Student: How does a small protein grip a patch where charged side chains crowd around a few greasy ones? That is the problem posed by this archaeal DUF2769 domain-containing protein.

The target sequence is MKVLEKGCSIDSRDRWVEDDERNFRECYCPGCPTHNECMKAGGEKLYCARQTSRCEIVRRGCECGECTVAIRARLSLNYYCQDGPARF

The starting 63-residue minibinder is QPLLTEEEFIFFVRRLIKKGKSLSEAVIILRRLMKRNGYTNEDYIKKQIKLFKKIFKKLKKLQ

This is the structural model for those sequences.
Amino acid sequence: MKVLEKGCSIDSRDRWVEDDERNFRECYCPGCPTHNECMKAGGEKLYCARQTSRCEIVRRGCECGECTVAIRARLSLNYYCQDGPARF
Amino acid sequence: QPLLTEEEFIFFVRRLIKKGKSLSEAVIILRRLMKRNGYTNEDYIKKQIKLFKKIFKKLKKLQ
């Protein structure tokens, strides 16, 4: 049970986001106002499970609060496209 | 498959209340979320909204 120091066992907090078909389908990133043409050309989405964008980012609002992937995983942050996956 | 479990709805509602959303605003957001995810069955939508409203009113009282 050493995971508590790293936050790896967080059943009551932010959960690990799987890179699976359901989360890929439900990811709202392509409809987000911050999701730009560079990100679309790279097919980028699901940053909360994958990694930060390789594109230049201008923050124009974040819709993670209305994303079922983020809700199911209890994600508490915004701009995963810039800041990366939830830490564990 | 369900949109969200009751626990997931509770998390969602707490966040909406923290952001100052009214019940009517929160229902609009939920409807948009359901439509975006392909939930078009009206009976299912009504059940989800009913559950959501119950949770919202309960958590609002606890403020």

Tutor: It has to bury the greasy groups while leaving the charges paired or in water. Every structure and binding effect here comes from a prediction model, with nothing measured in a laboratory. Each candidate mutates the parent, our best binder so far.

Student: Is Leu4→Glu/Arg15→Asn likely to harm binding?

Tutor: Yes, likely very harmful. In the parent, Leu4 in the binder's opening loop rests on target Ile71, and Arg15 in helix 1 hydrogen-bonds to the backbone of target Leu75. The candidate has no reliable bound pose. A charge beside isoleucine may be costly, but either mutation could be responsible.

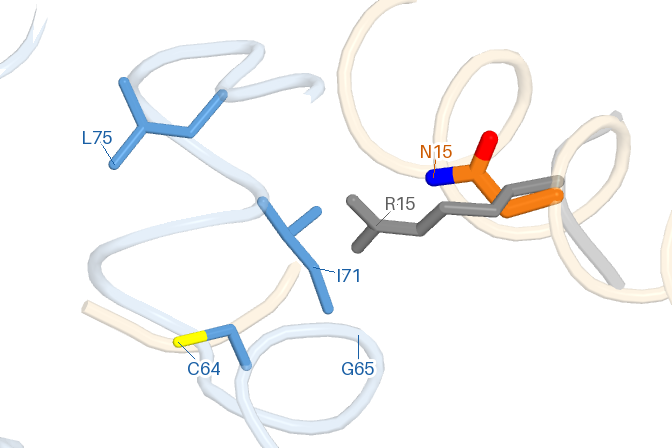
Arg15→Asn overlaid on the parent's pose near target Gly65, Ile71 and Leu75, with old side chains gray, new ones orange and target residues blue. Dashes in these pictures mark polar contacts in a single prediction; a bond that most other predictions lack is treated as absent in the text.

Student: Does Leu3→Tyr improve binding?

Tutor: No, it is a predicted regression. Leu3, in that same loop, only grazes target Arg22 and Thr68. Tyrosine packs against Thr68 and hydrogen-bonds to it. Binder Asn37 also bonds to Thr68, while Leu33 loses touch with it. These contacts don't clearly explain the setback.

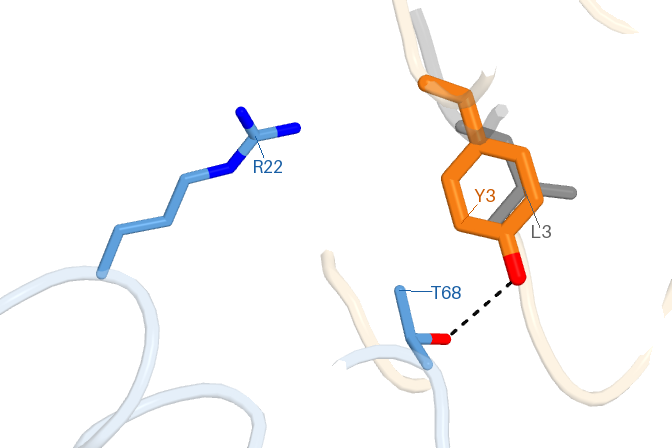
Leu3→Tyr beside target Arg22 and Thr68.

Student: Tell me plainly whether Phe12→His/Arg36→Leu helps or harms.

Tutor: It harms predicted binding severely. Phe12 in helix 1 covers target Ile71, while Arg36 in helix 2 lies against target Tyr28 and hydrogen-bonds to the Glu66 backbone. Histidine is more polar, leucine cannot make that bond, and no convincing complex emerges.

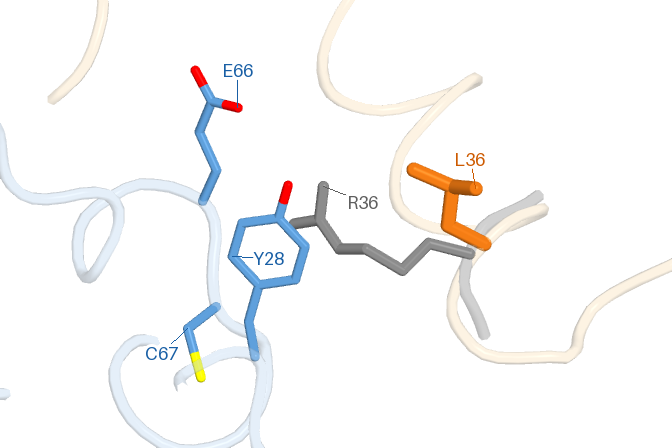
Arg36→Leu overlaid on the parent's pose near target Tyr28, Glu66 and Cys67.

Student: If the binder carried Phe12→Ile/Ile29→Arg, would binding get stronger?

Tutor: No, it is expected to weaken sharply, with no dependable pose. Ile29 in helix 2 packs against target Glu66. Arginine might seem a natural partner there, but this candidate also removes the ring covering Ile71, so the effects can't be separated.

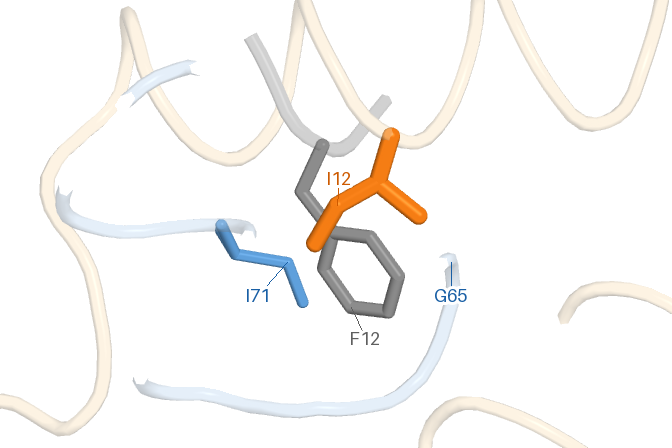
Phe12→Ile near target Gly65 and Ile71.

Student: Relative to the parent, is Phe11→Thr/Phe12→Tyr/Arg32→His tighter or looser?

Tutor: Much looser, by prediction, and its placement is uncertain. Phe11 in helix 1 packs on target Ile71 and Arg74, and Arg32 in helix 2 forms a salt bridge with target Glu66. The mutations remove one ring, add a hydroxyl to its neighbour and largely erase a positive charge.

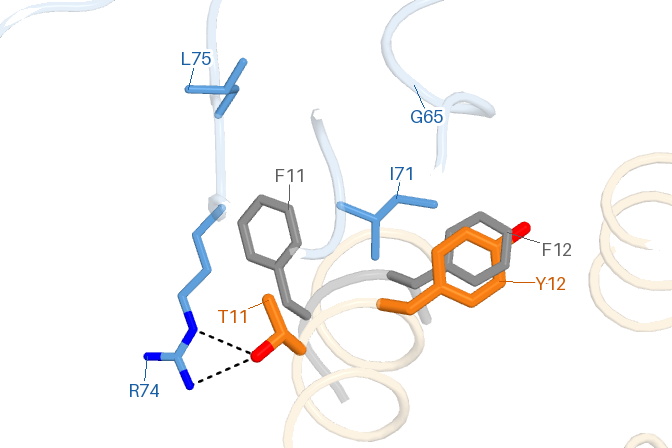
Phe11→Thr/Phe12→Tyr near target Gly65, Ile71, Arg74 and Leu75.

Student: Is Leu33→Lys likely to be harmful?

Tutor: Yes, the predicted loss is large. Leu33 in helix 2 nestles against target Glu66 and Thr68, and with lysine the model finds no trustworthy pose. Despite the nearby acid, I infer that this spot suits a hydrophobic side chain better than a charge.

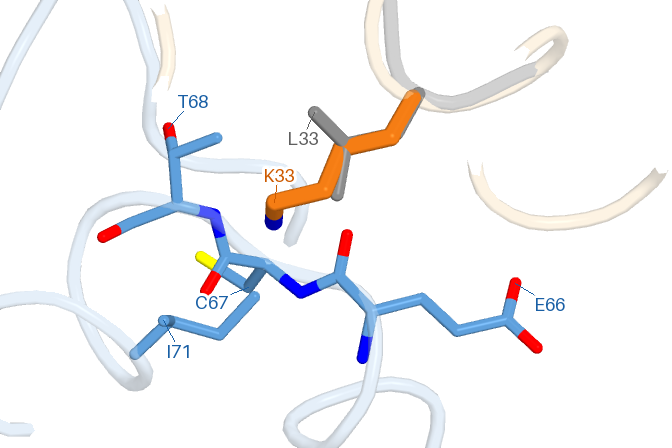
Leu33→Lys overlaid on the parent's pose near target Glu66, Cys67, Thr68 and Ile71.

Student: Is Gln1→Asn/Leu4→Ile/Phe12→Leu an improvement?

Tutor: No, a major computed regression, without a settled pose. The parent's Gln1 packs against and hydrogen-bonds to target Arg22, while Leu4 and Phe12 share Ile71. Each swap preserves polarity but alters reach or shape, so a close fit may matter.

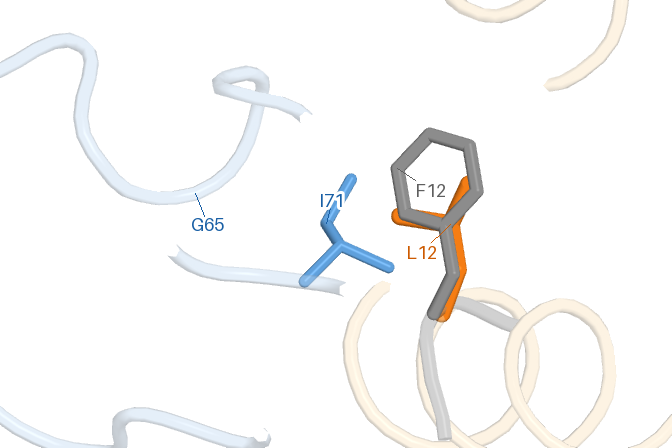
Phe12→Leu near target Gly65 and Ile71.

Student: Does Glu8→Leu/Arg15→Met/Arg32→Met help or harm?

Tutor: It harms greatly in the model, leaving no credible complex. Glu8 in helix 1 lies against target Arg72 and pairs with Arg74. Uncharged replacements can make neither that salt bridge, nor Arg32's bridge to target Glu66, nor Arg15's hydrogen bond. Which loss matters most is unresolved.

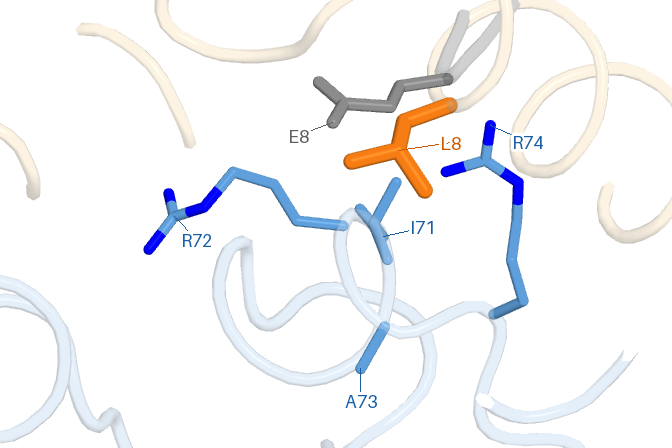
Glu8→Leu overlaid on the parent's pose near target Ile71, Arg72, Ala73 and Arg74.

Student: Would Gln1→Phe/Leu4→Met strengthen binding?

Tutor: No, it is predicted to weaken it. Met4 still packs on target Ile71, but Phe1 finds no lasting partner, and binder Pro2 loses its backbone hydrogen bond to target Arg22. A loosened opening loop is a plausible cause.

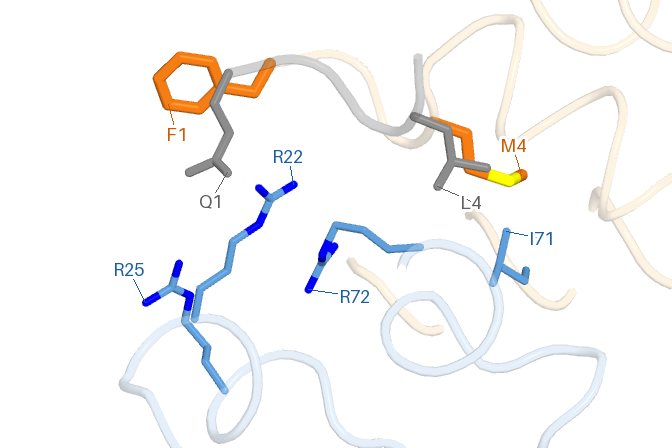
Gln1→Phe/Leu4→Met near target Arg22, Arg25, Ile71 and Arg72.

Student: Is Phe11→Leu tighter or looser than the parent?

Tutor: Far looser in the prediction, with no reliable docking. This mutation stands alone, so it tells us more. Leucine stays hydrophobic but lacks the broad, flat face that probably lets phenylalanine cover both target Ile71 and Arg74.

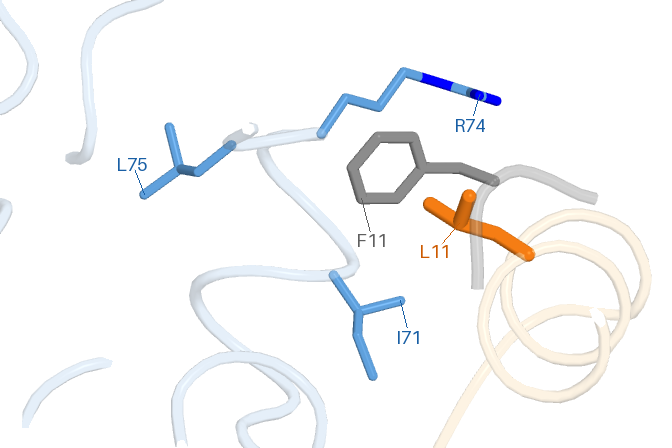
Phe11→Leu near target Ile71, Arg74 and Leu75.

Student: Is Lys57→Arg likely to hurt?

Tutor: No, it is likely beneficial, and this candidate becomes the parent. Neither side chain at this helix 3 position keeps contact with the target. Binder Arg36 gains a salt bridge to target Glu66, but the contacts don't show how the mutation brings that about.

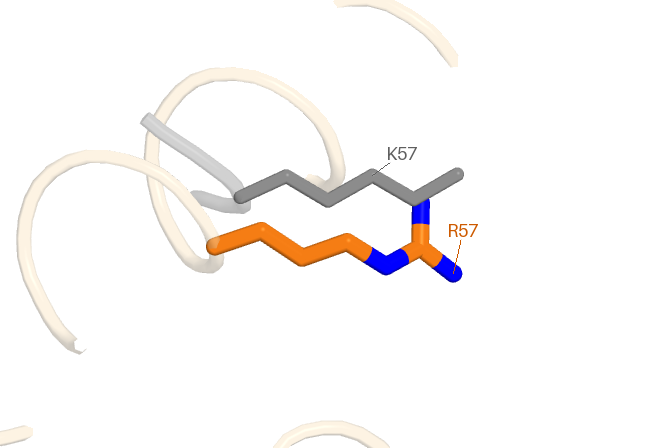
Lys57→Arg, with no target residue close enough to draw.

Student: Does Leu3→Asn/Leu4→Ile/Arg32→Gln improve on that?

Tutor: No, predicted binding falls steeply and the pose becomes uncertain. Leu3 has little contact to lose, but Leu4 now packs on target Thr68 as well as Ile71, and isoleucine branches differently. Neutral glutamine also cannot keep Arg32's salt bridge to target Glu66.

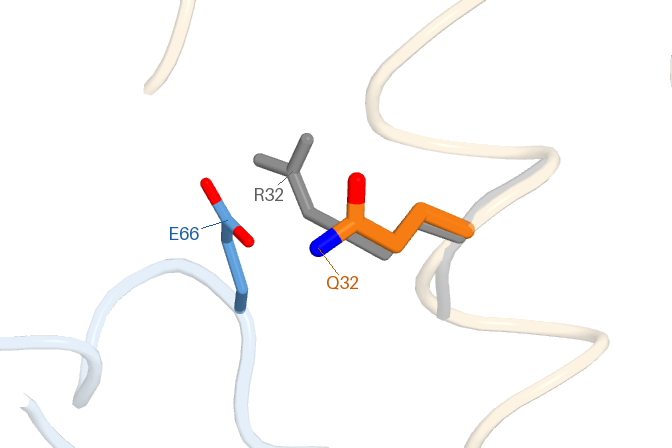
Arg32→Gln overlaid on the parent's pose near target Glu66.

Student: Plainly, does Phe11→Met help or harm?

Tutor: It does heavy harm to modelled binding, and no firm pose remains. Flexible methionine substitutes no better than leucine, which strengthens the inference that target Ile71 and Arg74 favor an aromatic ring here.

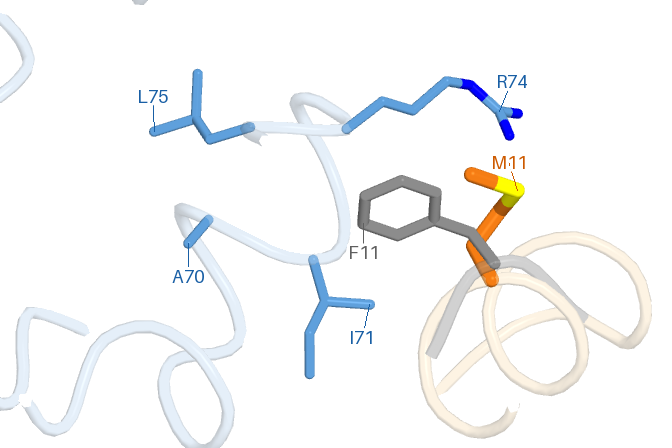
Phe11→Met near target Ala70, Ile71, Arg74 and Leu75.

Student: With Arg32→His/Arg36→His, would binding get stronger?

Tutor: No, it is expected to get much weaker. Both histidines pack on target Tyr28. His32 also hydrogen-bonds to it, and His36 bonds to the backbone of target Glu26 and Cys27. But the arginines' bonds to Glu66 vanish, and short, mostly neutral rings apparently cannot compensate.

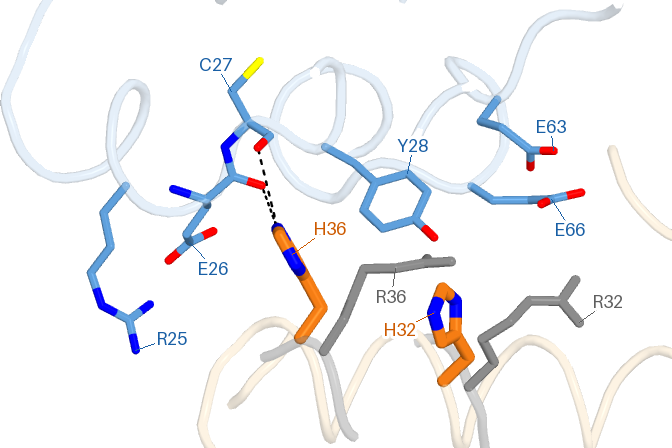
Arg32→His/Arg36→His near target Glu26, Cys27, Tyr28 and Glu66.

Student: Against the parent, is Leu3→Ile/Leu33→Phe tighter or looser?

Tutor: Looser, the model says. Ile3 makes a backbone hydrogen bond to target Arg72, and Phe33 adds Ile71 to leucine's old partners, Glu66 and Thr68. Binder Phe11 newly touches target Leu75, and Arg15 reaches target Ser76 and the Leu77 backbone. These gains leave the decline unexplained.

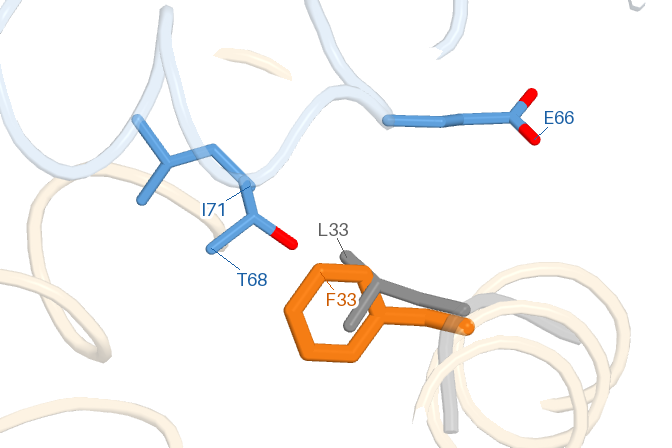
Leu33→Phe near target Glu66, Thr68 and Ile71.

Student: Is Leu33→Asn likely to be harmful?

Tutor: Yes, likely harmful. Asparagine trades leucine's packing for a hydrogen bond to the backbone of target Glu66, while binder Arg36 loses its own bonds to that residue. Binder Leu3 settles on target Thr68, and Asn37 on Glu26, seemingly without making up the difference. As with lysine, polarity appears unwelcome here.

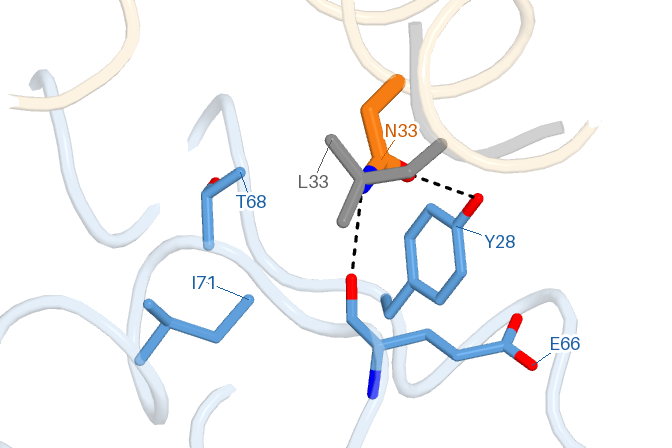
Leu33→Asn near target Tyr28, Glu66, Thr68 and Ile71.

Student: Does Glu8→Asp/Leu33→Ile represent an improvement?

Tutor: Yes, a predicted improvement, and both mutations pass into the new parent. The shorter Asp8 still packs on target Arg72 and pairs with Arg74. Ile33 keeps Glu66 but leaves Thr68, which binder Leu3 takes up while gaining a backbone bond to target Arg22. Arg36 gives up its salt bridge, so that seems dispensable. A better-seated loop may help, though neither mutation can be credited alone.

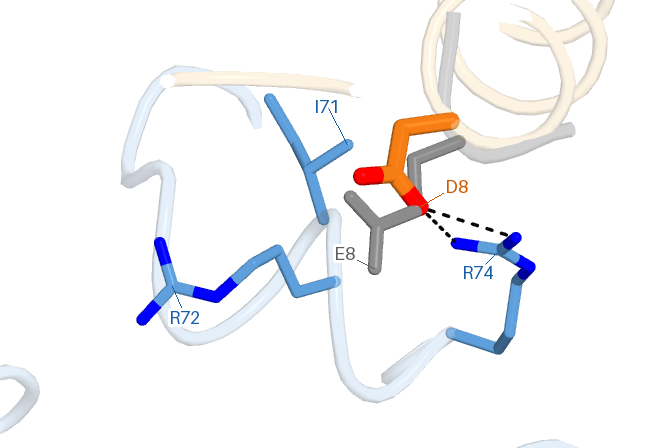
Glu8→Asp near target Ile71, Arg72 and Arg74, with the old binder overlaid on the new pose.

Student: Tell me whether Gln1→Ser/Arg15→Gln/Asn37→His helps or harms.

Tutor: It helps predicted binding, and this candidate takes over as parent. His37 in helix 2 packs on target Glu26, which asparagine only brushed. Ser1 largely withdraws from target Arg22. Gln15 merely skims target Ser76, dropping arginine's packing on Gly65 and its bonds to the Gly65 and Leu75 backbone. His37 might supply the gain, but it is never tested alone.

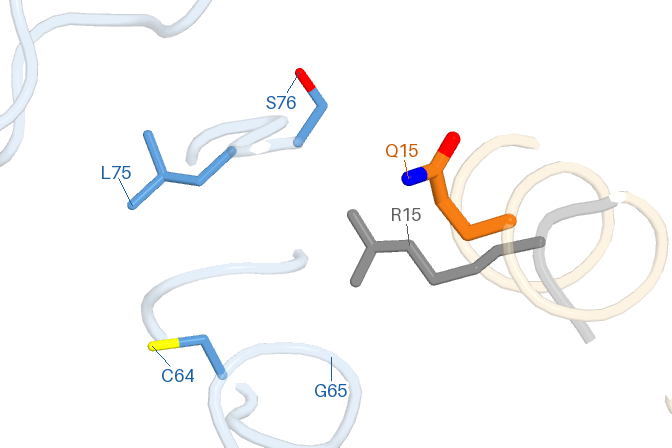
Arg15→Gln near target Cys64, Gly65, Leu75 and Ser76.

Student: If the binder carried Pro2→Ile/Phe12→His/Arg32→Met, would it bind more strongly?

Tutor: No, far more weakly by prediction, with no dependable pose. Proline may shape the loop for its backbone bond to target Arg22. The candidate also puts a polar ring by target Ile71 and removes the charge paired with Glu66, so blame can't be assigned.

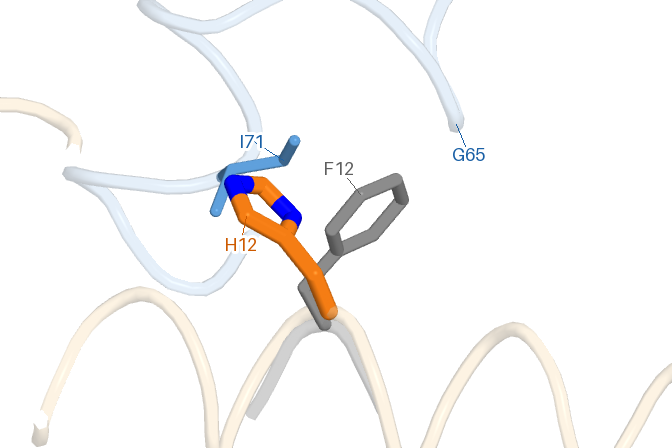
Phe12→His overlaid on the parent's pose near target Gly65 and Ile71.

Student: Which design comes out best overall?

Tutor: The one carrying Gln1→Ser/Glu8→Asp/Arg15→Gln/Leu33→Ile/Asn37→His/Lys57→Arg. It is predicted to bind far better than the start, with a confidently modelled interface.

Its sequence is SPLLTEEDFIFFVRQLIKKGKSLSEAVIILRRIMKRHGYTNEDYIKKQIKLFKKIFRKLKKLQ

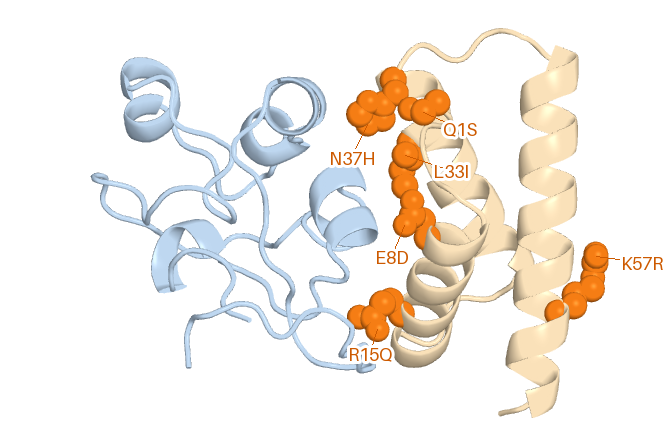
The final complex, with the target pale blue, the binder pale orange and side chains that differ from the start as orange spheres.

Student: So what does this target want from a binder?

Tutor: The predictions favor a hydrophobic cover for target Ile71, made from binder Leu4, Phe11 and Phe12. The evidence is firmest for Phe11, where leucine and methionine each bring large losses. Every candidate altering position 4 or 12 also loses, though always with other mutations.

Around that cover, they favor an acid at binder position 8 facing target Arg74, and arginines at 32 and 36 engaging target Glu66, with Ile29 and a branched hydrophobic residue at 33 packed alongside. At the edges, the best design holds target Arg22 through the backbone of Pro2 and Leu3, and rests His37 on target Glu26. Positions 1 and 15 can give up their contacts.

The predictions argue against removing the phenylalanine rings, neutralizing the paired charges, or putting polar groups at 33. They also warn against choosing a mutation merely because it adds contacts, since several candidates gain them and still model worse.